A tryptophan on a helix, with nonpolar side chains nearby and charged ones around the edges, marked the site studied here. The target was a Ref family recombination enhancement nuclease from Xanthomonadaceae, and the binder was a nanobody. All structures and binding effects were model predictions, so experiments might show something different.

Target sequence: MKRGRSTGNQTVEEAAWIRDVKKIGCLCCMAKGYRWDEDGPLAEAHHLLSGGIRRGHLFTVGLCAWHHRGVKAVDGWSIPMHRRKLGPSLMDGSVTFRAAFGDDESLLGWQRELVKAHRRAAA

Starting nanobody: QVQLQESGGGLVQAGGSLRLSCAASGNIDSIYAMGWYRQAPGKEREFVAAIMGNGIILYADSVKGRFTISRDNAKNTVYLQMNSLKPEDTAVYYCASGFGAYWGQGTQVTVSS

Predicted complex (target, then binder):
Amino acid sequence: MKRGRSTGNQTVEEAAWIRDVKKIGCLCCMAKGYRWDEDGPLAEAHHLLSGGIRRGHLFTVGLCAWHHRGVKAVDGWSIPMHRRKLGPSLMDGSVTFRAAFGDDESLLGWQRELVKAHRRAAA
Amino acid sequence: QVQLQESGGGLVQAGGSLRLSCAASGNIDSIYAMGWYRQAPGKEREFVAAIMGNGIILYADSVKGRFTISRDNAKNTVYLQMNSLKPEDTAVYYCASGFGAYWGQGTQVTVSS
Repeated sequence: MKRGRSTGNQTVEEAAWIRDVKKIGCLCCMAKGYRWDEDGPLAEAHHLLSGGIRRGHLFTVGLCAWHHRGVKAVDGWSIPMHRRKLGPSLMDGSVTFRAAFGDDESLLGWQRELVKAHRRAAA
Repeated sequence: QVQLQESGGGLVQAGGSLRLSCAASGNIDSIYAMGWYRQAPGKEREFVAAIMGNGIILYADSVKGRFTISRDNAKNTVYLQMNSLKPEDTAVYYCASGFGAYWGQGTQVTVSS
């Protein structure tokens, strides 16, 4: 029997949120004007923190591998080209990232509006 | 750095219209997402409308169908056309860029009954 910290089961709502966040794509790439199709970098679920602890599955935003992990996400682009065209990654430091894209609450606010719009279009 | 300059606020009768403008300057290549927020006295700042760099447009439910956001890329300017204005639309309207990384000083919109 498993012991220790709860890994928590996702509710139906939480699973839908994570799915929609990933389907919408990287919100920072979208802010920079990029529209990624099937061939573009996928969004990863980035869990926002409070006091170093994950806030939960509804507090996630979609970021590509560059913005999220500072690794190459666009085929044929160098790391400097990612930084030049897409702006800083989280790995460039939280101060640098927030100066370009805003804080966690701002990102989450726009992610929520994007999810609302996404769900309306899927109806 | 990005600088944002709002204009177009003022006093208008209920049912009237106003058009707000937000001109962006500076290092605009790093930030394309632009949006409008508003804050009425004694209330929290709330989202109004946004246009993403890729062309996606978002509206708060309270303004959908009455307000229209648009962008003139040649002028690096975002517009908010506000029609069918109501007294509850009275607020300071703020232009924001980069999900709120940069903010304008705000422009007052007052809708009299």

Numbering ran sequentially along each chain, not by an antibody scheme, and residues below are the binder's unless marked as the target's. That tryptophan, target W110, initially met A33 of CDR1, A50 and M52 of CDR2, and F99 of CDR3, and hydrogen-bonded to framework Y37. The starting nanobody was the first running best, and only an improvement replaced it.

Candidate 1 was A33→M/I56→W/G98→Y. A33 lay against target A31 and W110, I56 grazed target M30 and L114, and G98 shared a backbone hydrogen bond with target G102. This combination greatly worsened predicted binding. No reliable pose emerged. Three enlargements may have crowded the interface, though none could be blamed individually.

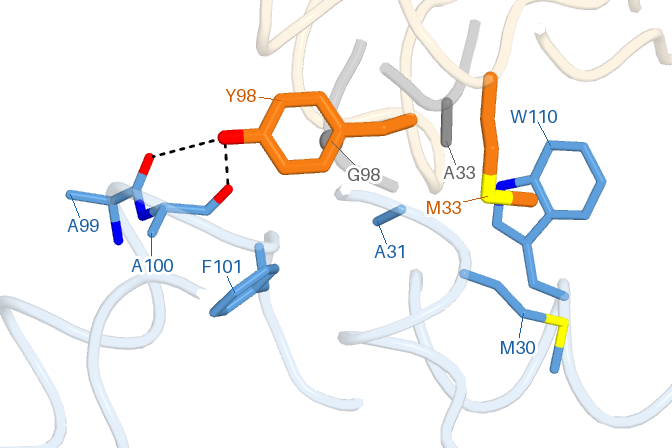
G98→Y/A33→M near target A31, F101 and W110, with old side chains gray, new ones orange and target residues blue. Throughout, dashed lines are the polar contacts of just the one model drawn; the text goes by what most predictions agree on, which may be fewer bonds.

Candidate 2 was A50→S/G98→R/F99→V. A50 touched target W110, G98 bonded to target G102, and F99 occupied a nonpolar pocket lined by target L27, C28, A31, F101, L107 and W110. Predicted binding went down sharply. The binder could not be placed with confidence; one possibility was that valine underfilled the pocket.

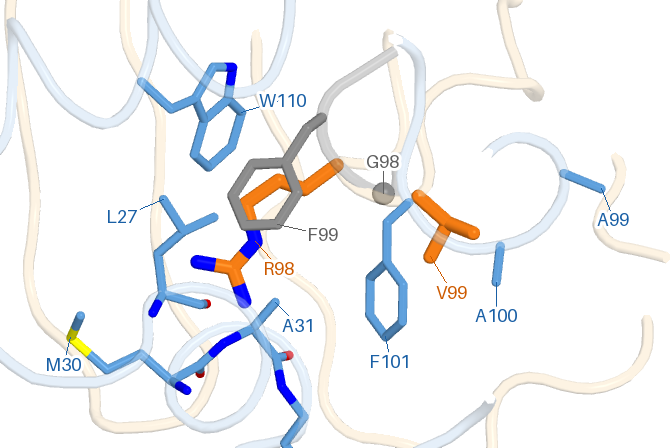
F99→V/G98→R on the earlier pose, near target L27, F101 and W110.

Candidate 3 was Y32→D/M34→V/N54→T. Y32 contacted target A31 and K32, M34 grazed target W110, and N54 met target M30, G33 and R35. Against the running best, this was predicted to be a better binder, and it was carried forward. D32 formed a salt bridge with target K32, T54 added target Y34, and I56 reached target R35, although D29 and Y102 lost hydrogen bonds. Charge pairing plausibly helped, but its share could not be separated.

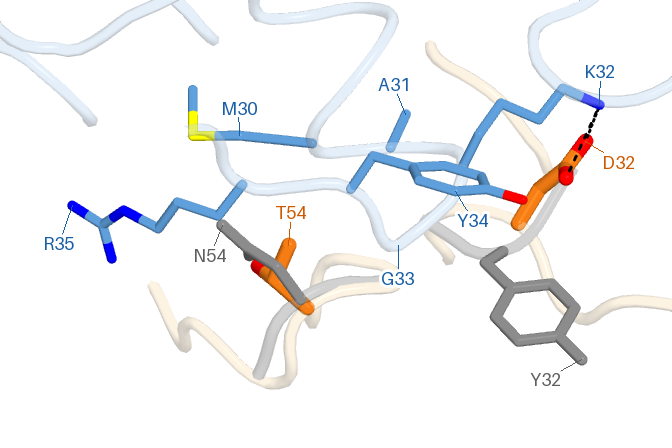
N54→T/Y32→D beside target M30, K32, Y34 and R35.

Candidate 4, D32→W, replaced the salt-bridge partner of target K32. The model suggested affinity far lower than before. Tryptophan lay across target A31, K32 and G33, while the salt bridge and a G53 backbone bond to target A31 disappeared. Both bulk and lost charge probably mattered.

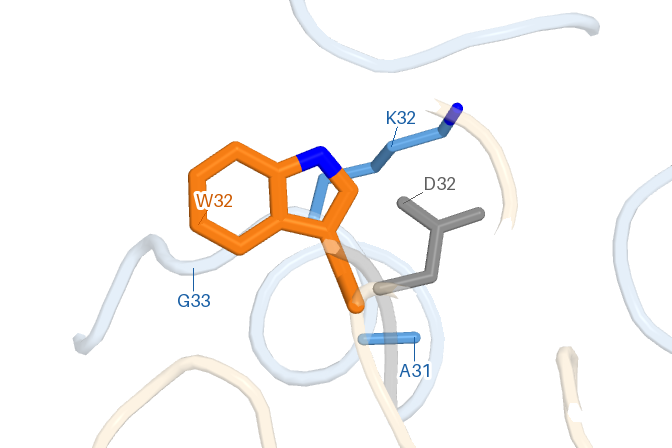
D32→W beside target A31, K32 and G33.

Candidate 5, F99→W/G100→N, changed the pocket residue and its neighbor, which brushed target G102. The pair severely weakened modelled binding. No dependable pose remained, perhaps because tryptophan was too large or the loop needed glycine's flexibility.

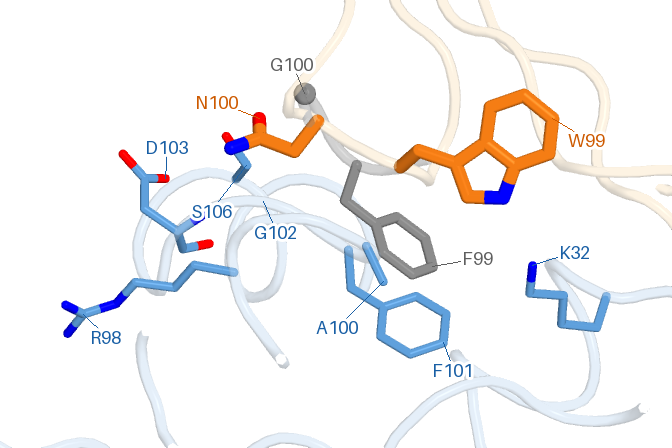
F99→W/G100→N on the earlier pose, near target F101, G102 and S106.

Candidate 6, L58→R, altered a CDR2 leucine resting on target E113 and L114. Predicted binding fell steeply. The model found no convincing complex. Although arginine could in principle pair with the glutamate, this helical surface apparently preferred a compact nonpolar partner.

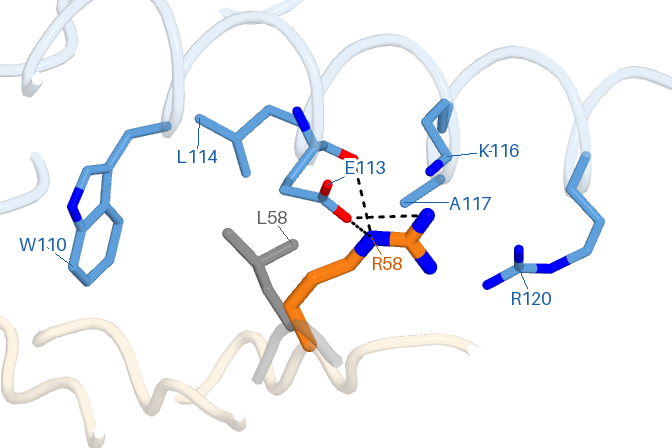
L58→R near target E113, L114 and R120.

Candidate 7 was D32→N/T54→N/F99→L. D32 paired with target K32, T54 lay along target M30 and G33 to R35, and F99 filled the pocket. Against the running best, predicted binding was about unchanged, and the set was not kept. The salt bridge and the contact with target Y34 vanished, while leucine retained most pocket contacts. Gains and losses may have cancelled.

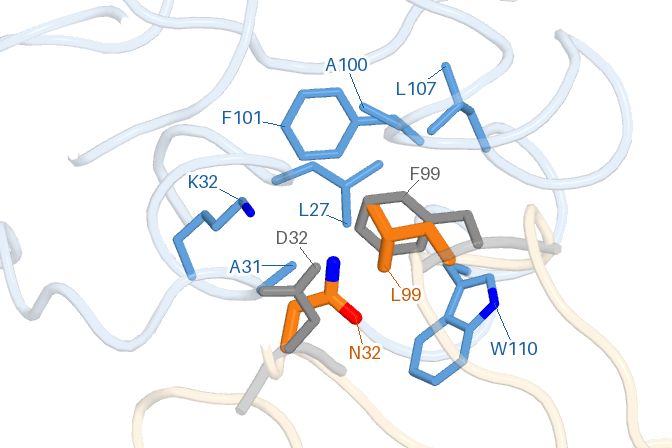
F99→L/D32→N near target L27, K32, F101 and W110.

Candidate 8 was G53→D/G100→S. G53 in CDR2 hydrogen-bonded to target M30 and A31, backbone to backbone, and G100 brushed target G102. The model put affinity far lower than before. It offered no trustworthy pose, possibly because such close backbone pairing left no room for a side chain at 53.

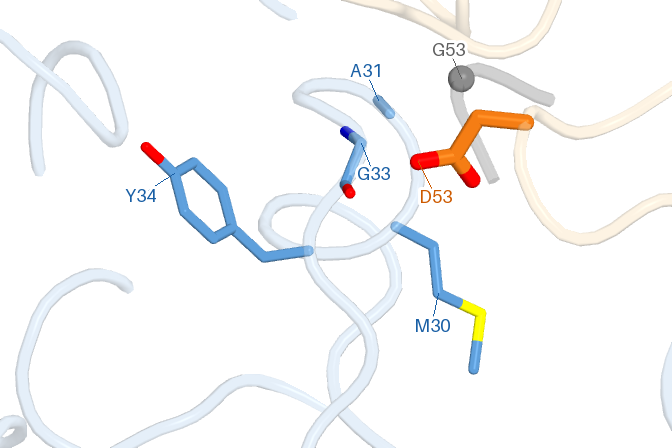
G53→D beside target M30, A31, G33 and Y34.

Candidate 9, G53→K, changed that backbone-bonded glycine alone. This substitution greatly worsened predicted binding. Lysine touched target G33, but the backbone bonds from both 53 and T54 were lost, suggesting that a side chain pried the loop away.

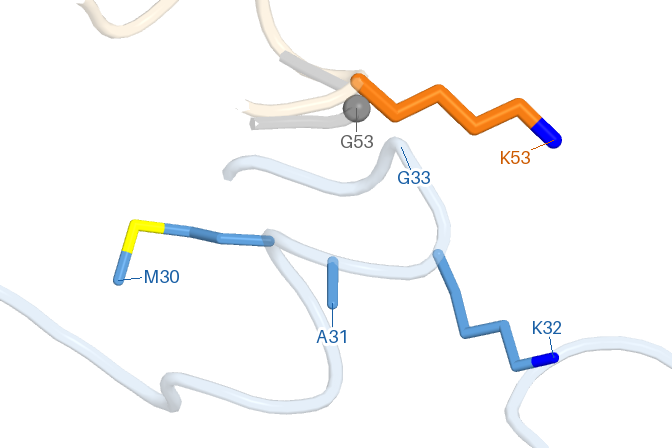
G53→K beside target M30, A31, K32 and G33.

Candidate 10, I31→F, replaced a CDR1 residue that only skimmed target A31. Predicted binding went up, and this became the running best. F31 made no persistent target contact, yet D29, G98 and Y102 regained hydrogen bonds while A33 and F99 lost backbone pairings. The benefit was probably indirect, through loop positioning.

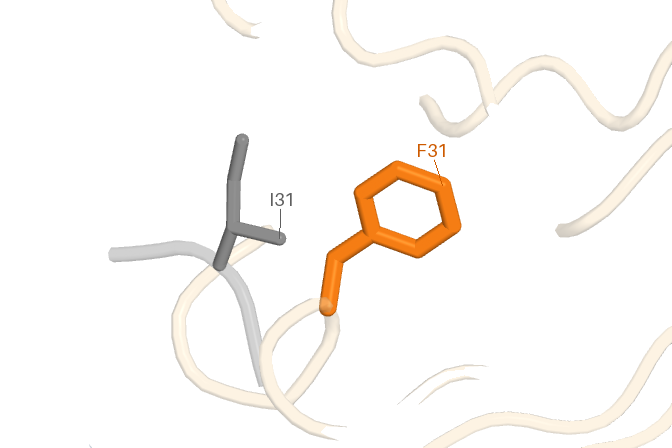
I31→F with the old binder laid onto the new pose and no target residue close enough to draw.

Candidate 11 was T54→A/G98→K/F99→M. T54 bonded to target M30, G98 bonded to target G102, and F99 held the pocket. Against the running best, this was predicted to be a much poorer binder. Both bonds went: A54 touched only target G33, K98 met target A100, and M99 kept only target L27, A31 and W110. Thinner packing in both loops was a likely cause.

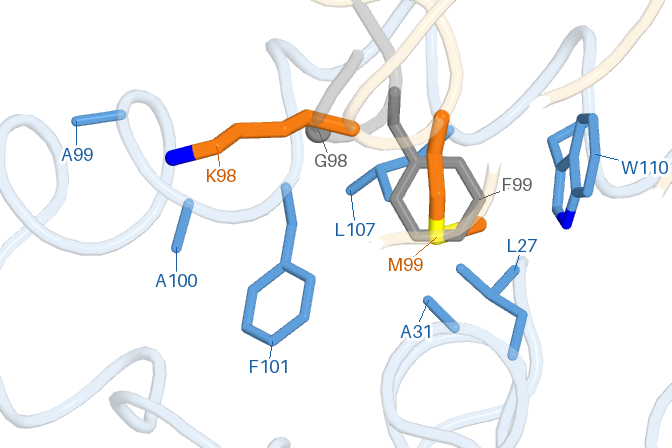
F99→M/G98→K near target L27, A100 and W110.

Candidate 12, V34→I, enlarged a CDR1 residue in marginal contact with target W110. The model suggested lower affinity than before. Isoleucine touched that tryptophan just as lightly, and the mixed gains and losses in CDR3 contacts did not explain the result.

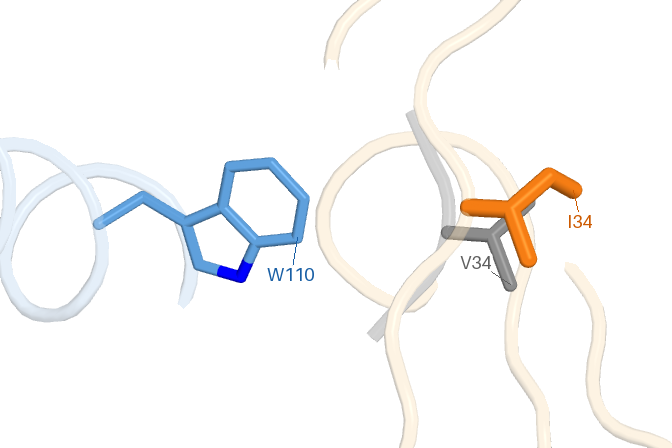
V34→I near target W110.

Candidate 13, G53→M, put a nonpolar side chain where glycine paired with target M30 and A31. It severely weakened computed binding. Methionine merely brushed the target, and T54 lost its backbone bond. The resemblance to lysine pointed to size or backbone geometry more than charge.

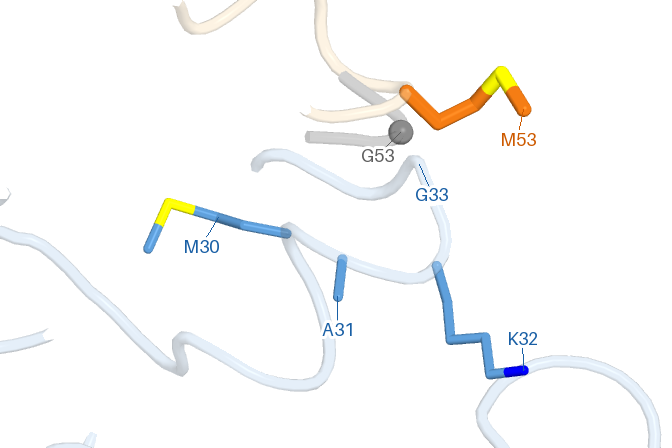
G53→M beside target M30, A31, K32 and G33.

Candidate 14 was S30→T/F99→L. S30 in CDR1 had no lasting target contact, while F99 sat in the pocket. Predicted binding rose, and both were carried forward. T30 grazed target A99, L99 preserved the pocket contacts and a backbone bond to target S106, and M52 gained target A31, though G98 lost its bond. Leucine may have fitted more comfortably, but neither substitution was tested alone.

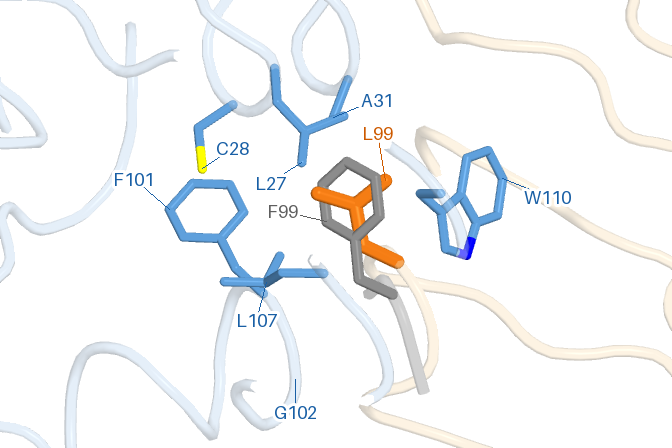
F99→L among target L27, C28, A31, F101, L107 and W110.

Candidate 15 was L58→G/G100→R/Y102→F. L58 rested on target E113 and L114, G100 skimmed target G102, S106 and W110, and Y102 hydrogen-bonded to the backbone of target A99. Against the running best, the prediction was a far poorer binder. No reliable pose was found. Lost leucine packing, the missing hydroxyl and arginine's bulk were all possible causes.

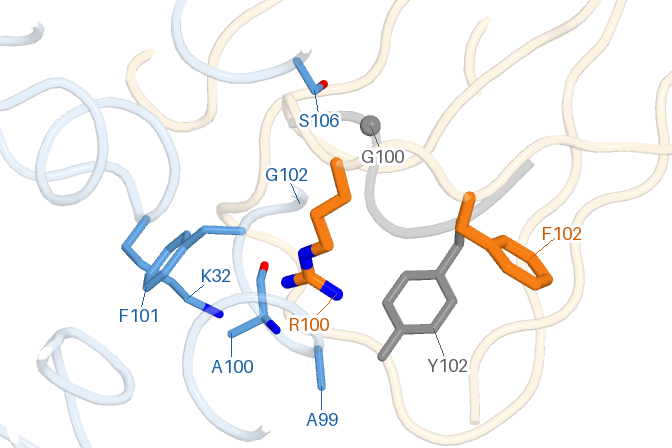
G100→R/Y102→F on the earlier pose, near target A99, G102 and S106.

Candidate 16 was V34→M/I57→T. V34 grazed target W110, and I57 in CDR2 made no consistent target contact. The model suggested much lower affinity. Neither position changed its contacts, but D29 lost its bond to target K32 and Y102 its packing against target A99. Together with V34→I, this hinted that larger residues at 34 unsettled the loops, although I57→T could have contributed.

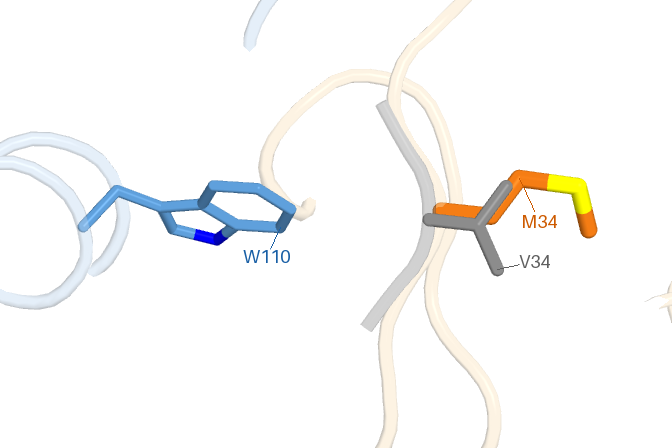
V34→M near target W110.

Candidate 17 was L58→Y/G98→N/L99→I. L58 met target E113 and L114, G98 lightly touched target A100 to G102, and L99 filled the pocket. The trio greatly worsened predicted binding. With the pose uncertain, poor fit of the ring at 58 or the beta-branched residue at 99 remained conjecture.

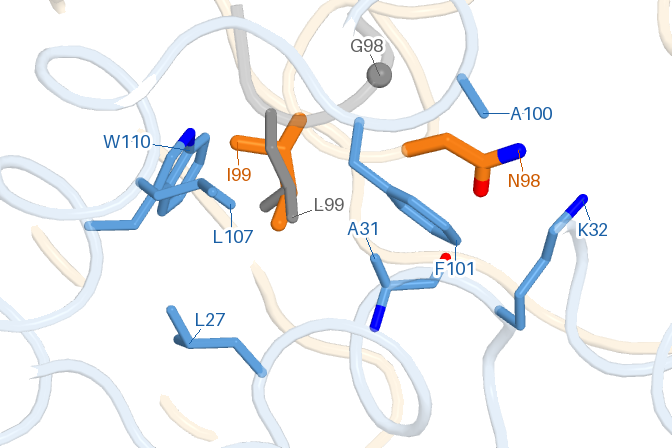
L99→I/G98→N near target L27, A100, F101 and W110.

Candidate 18 was A33→F/L58→N/L99→Y. A33 nestled against target A31 and W110, L58 against target E113 and L114, and L99 in the pocket. Predicted binding dropped steeply. No credible complex emerged; the rings may have crowded target W110 while asparagine gave up nonpolar packing.

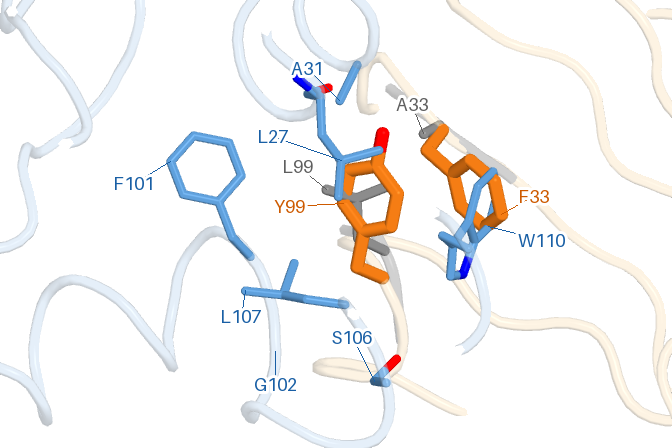
L99→Y/A33→F on the earlier pose, near target A31, F101 and W110.

Candidate 19 repeated G53→K on the updated running best, where glycine still paired with target M30 and A31. The model left affinity far lower than before. Lysine held no stable contact, T54 lost its backbone bond, and D32 lost its salt bridge, again suggesting displaced loops.

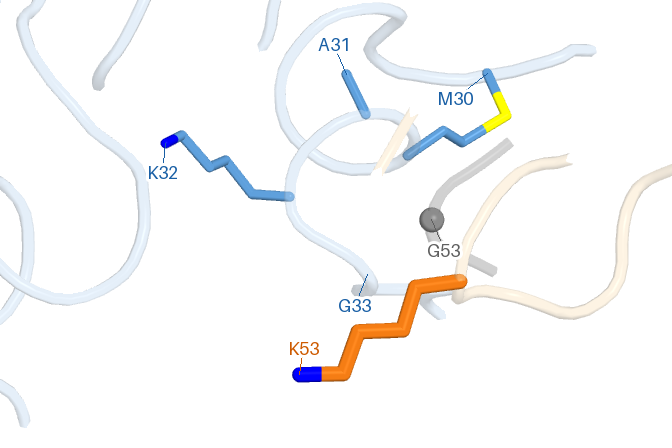
G53→K near target M30, A31, K32 and G33.

The overall best was candidate 14, carrying S30→T/I31→F/Y32→D/M34→V/N54→T/F99→L. It was predicted to bind far better than the start, with a confidently modelled interface.

Final nanobody: QVQLQESGGGLVQAGGSLRLSCAASGNIDTFDAVGWYRQAPGKEREFVAAIMGTGIILYADSVKGRFTISRDNAKNTVYLQMNSLKPEDTAVYYCASGLGAYWGQGTQVTVSS

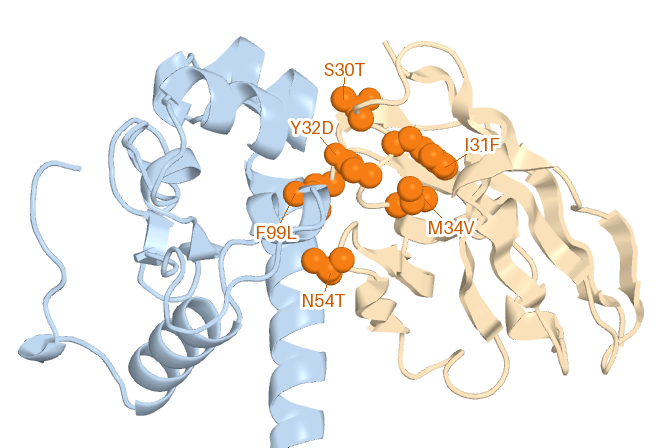
The final complex, with the target pale blue, the binder pale orange and side chains that differ from the start as orange spheres.

Taken together, the predictions favored leucine or phenylalanine at binder position 99 for the target's nonpolar pocket, and leucine at 58 against target E113 and L114. Around target W110, the best design kept small A33 and A50, nonpolar M52 and hydrogen-bonding Y37. Along target M30 to R35, the predictions favored glycine at 53 for close backbone pairing, accompanied by threonine at 54 and aspartate at 32 opposite target K32. Phenylalanine at 31 and valine at 34 appeared to help indirectly. Y102 bonded to target A99, and framework D61, never varied, paired with target R120.

The clearest things to avoid were a side chain at 53, tryptophan at 32, arginine at 58 and, less severely, isoleucine at 34. Enlarging A33, replacing G98 or G100, or putting the other tested residues at 99 also accompanied large predicted losses, but only in combinations, so those warnings were less certain.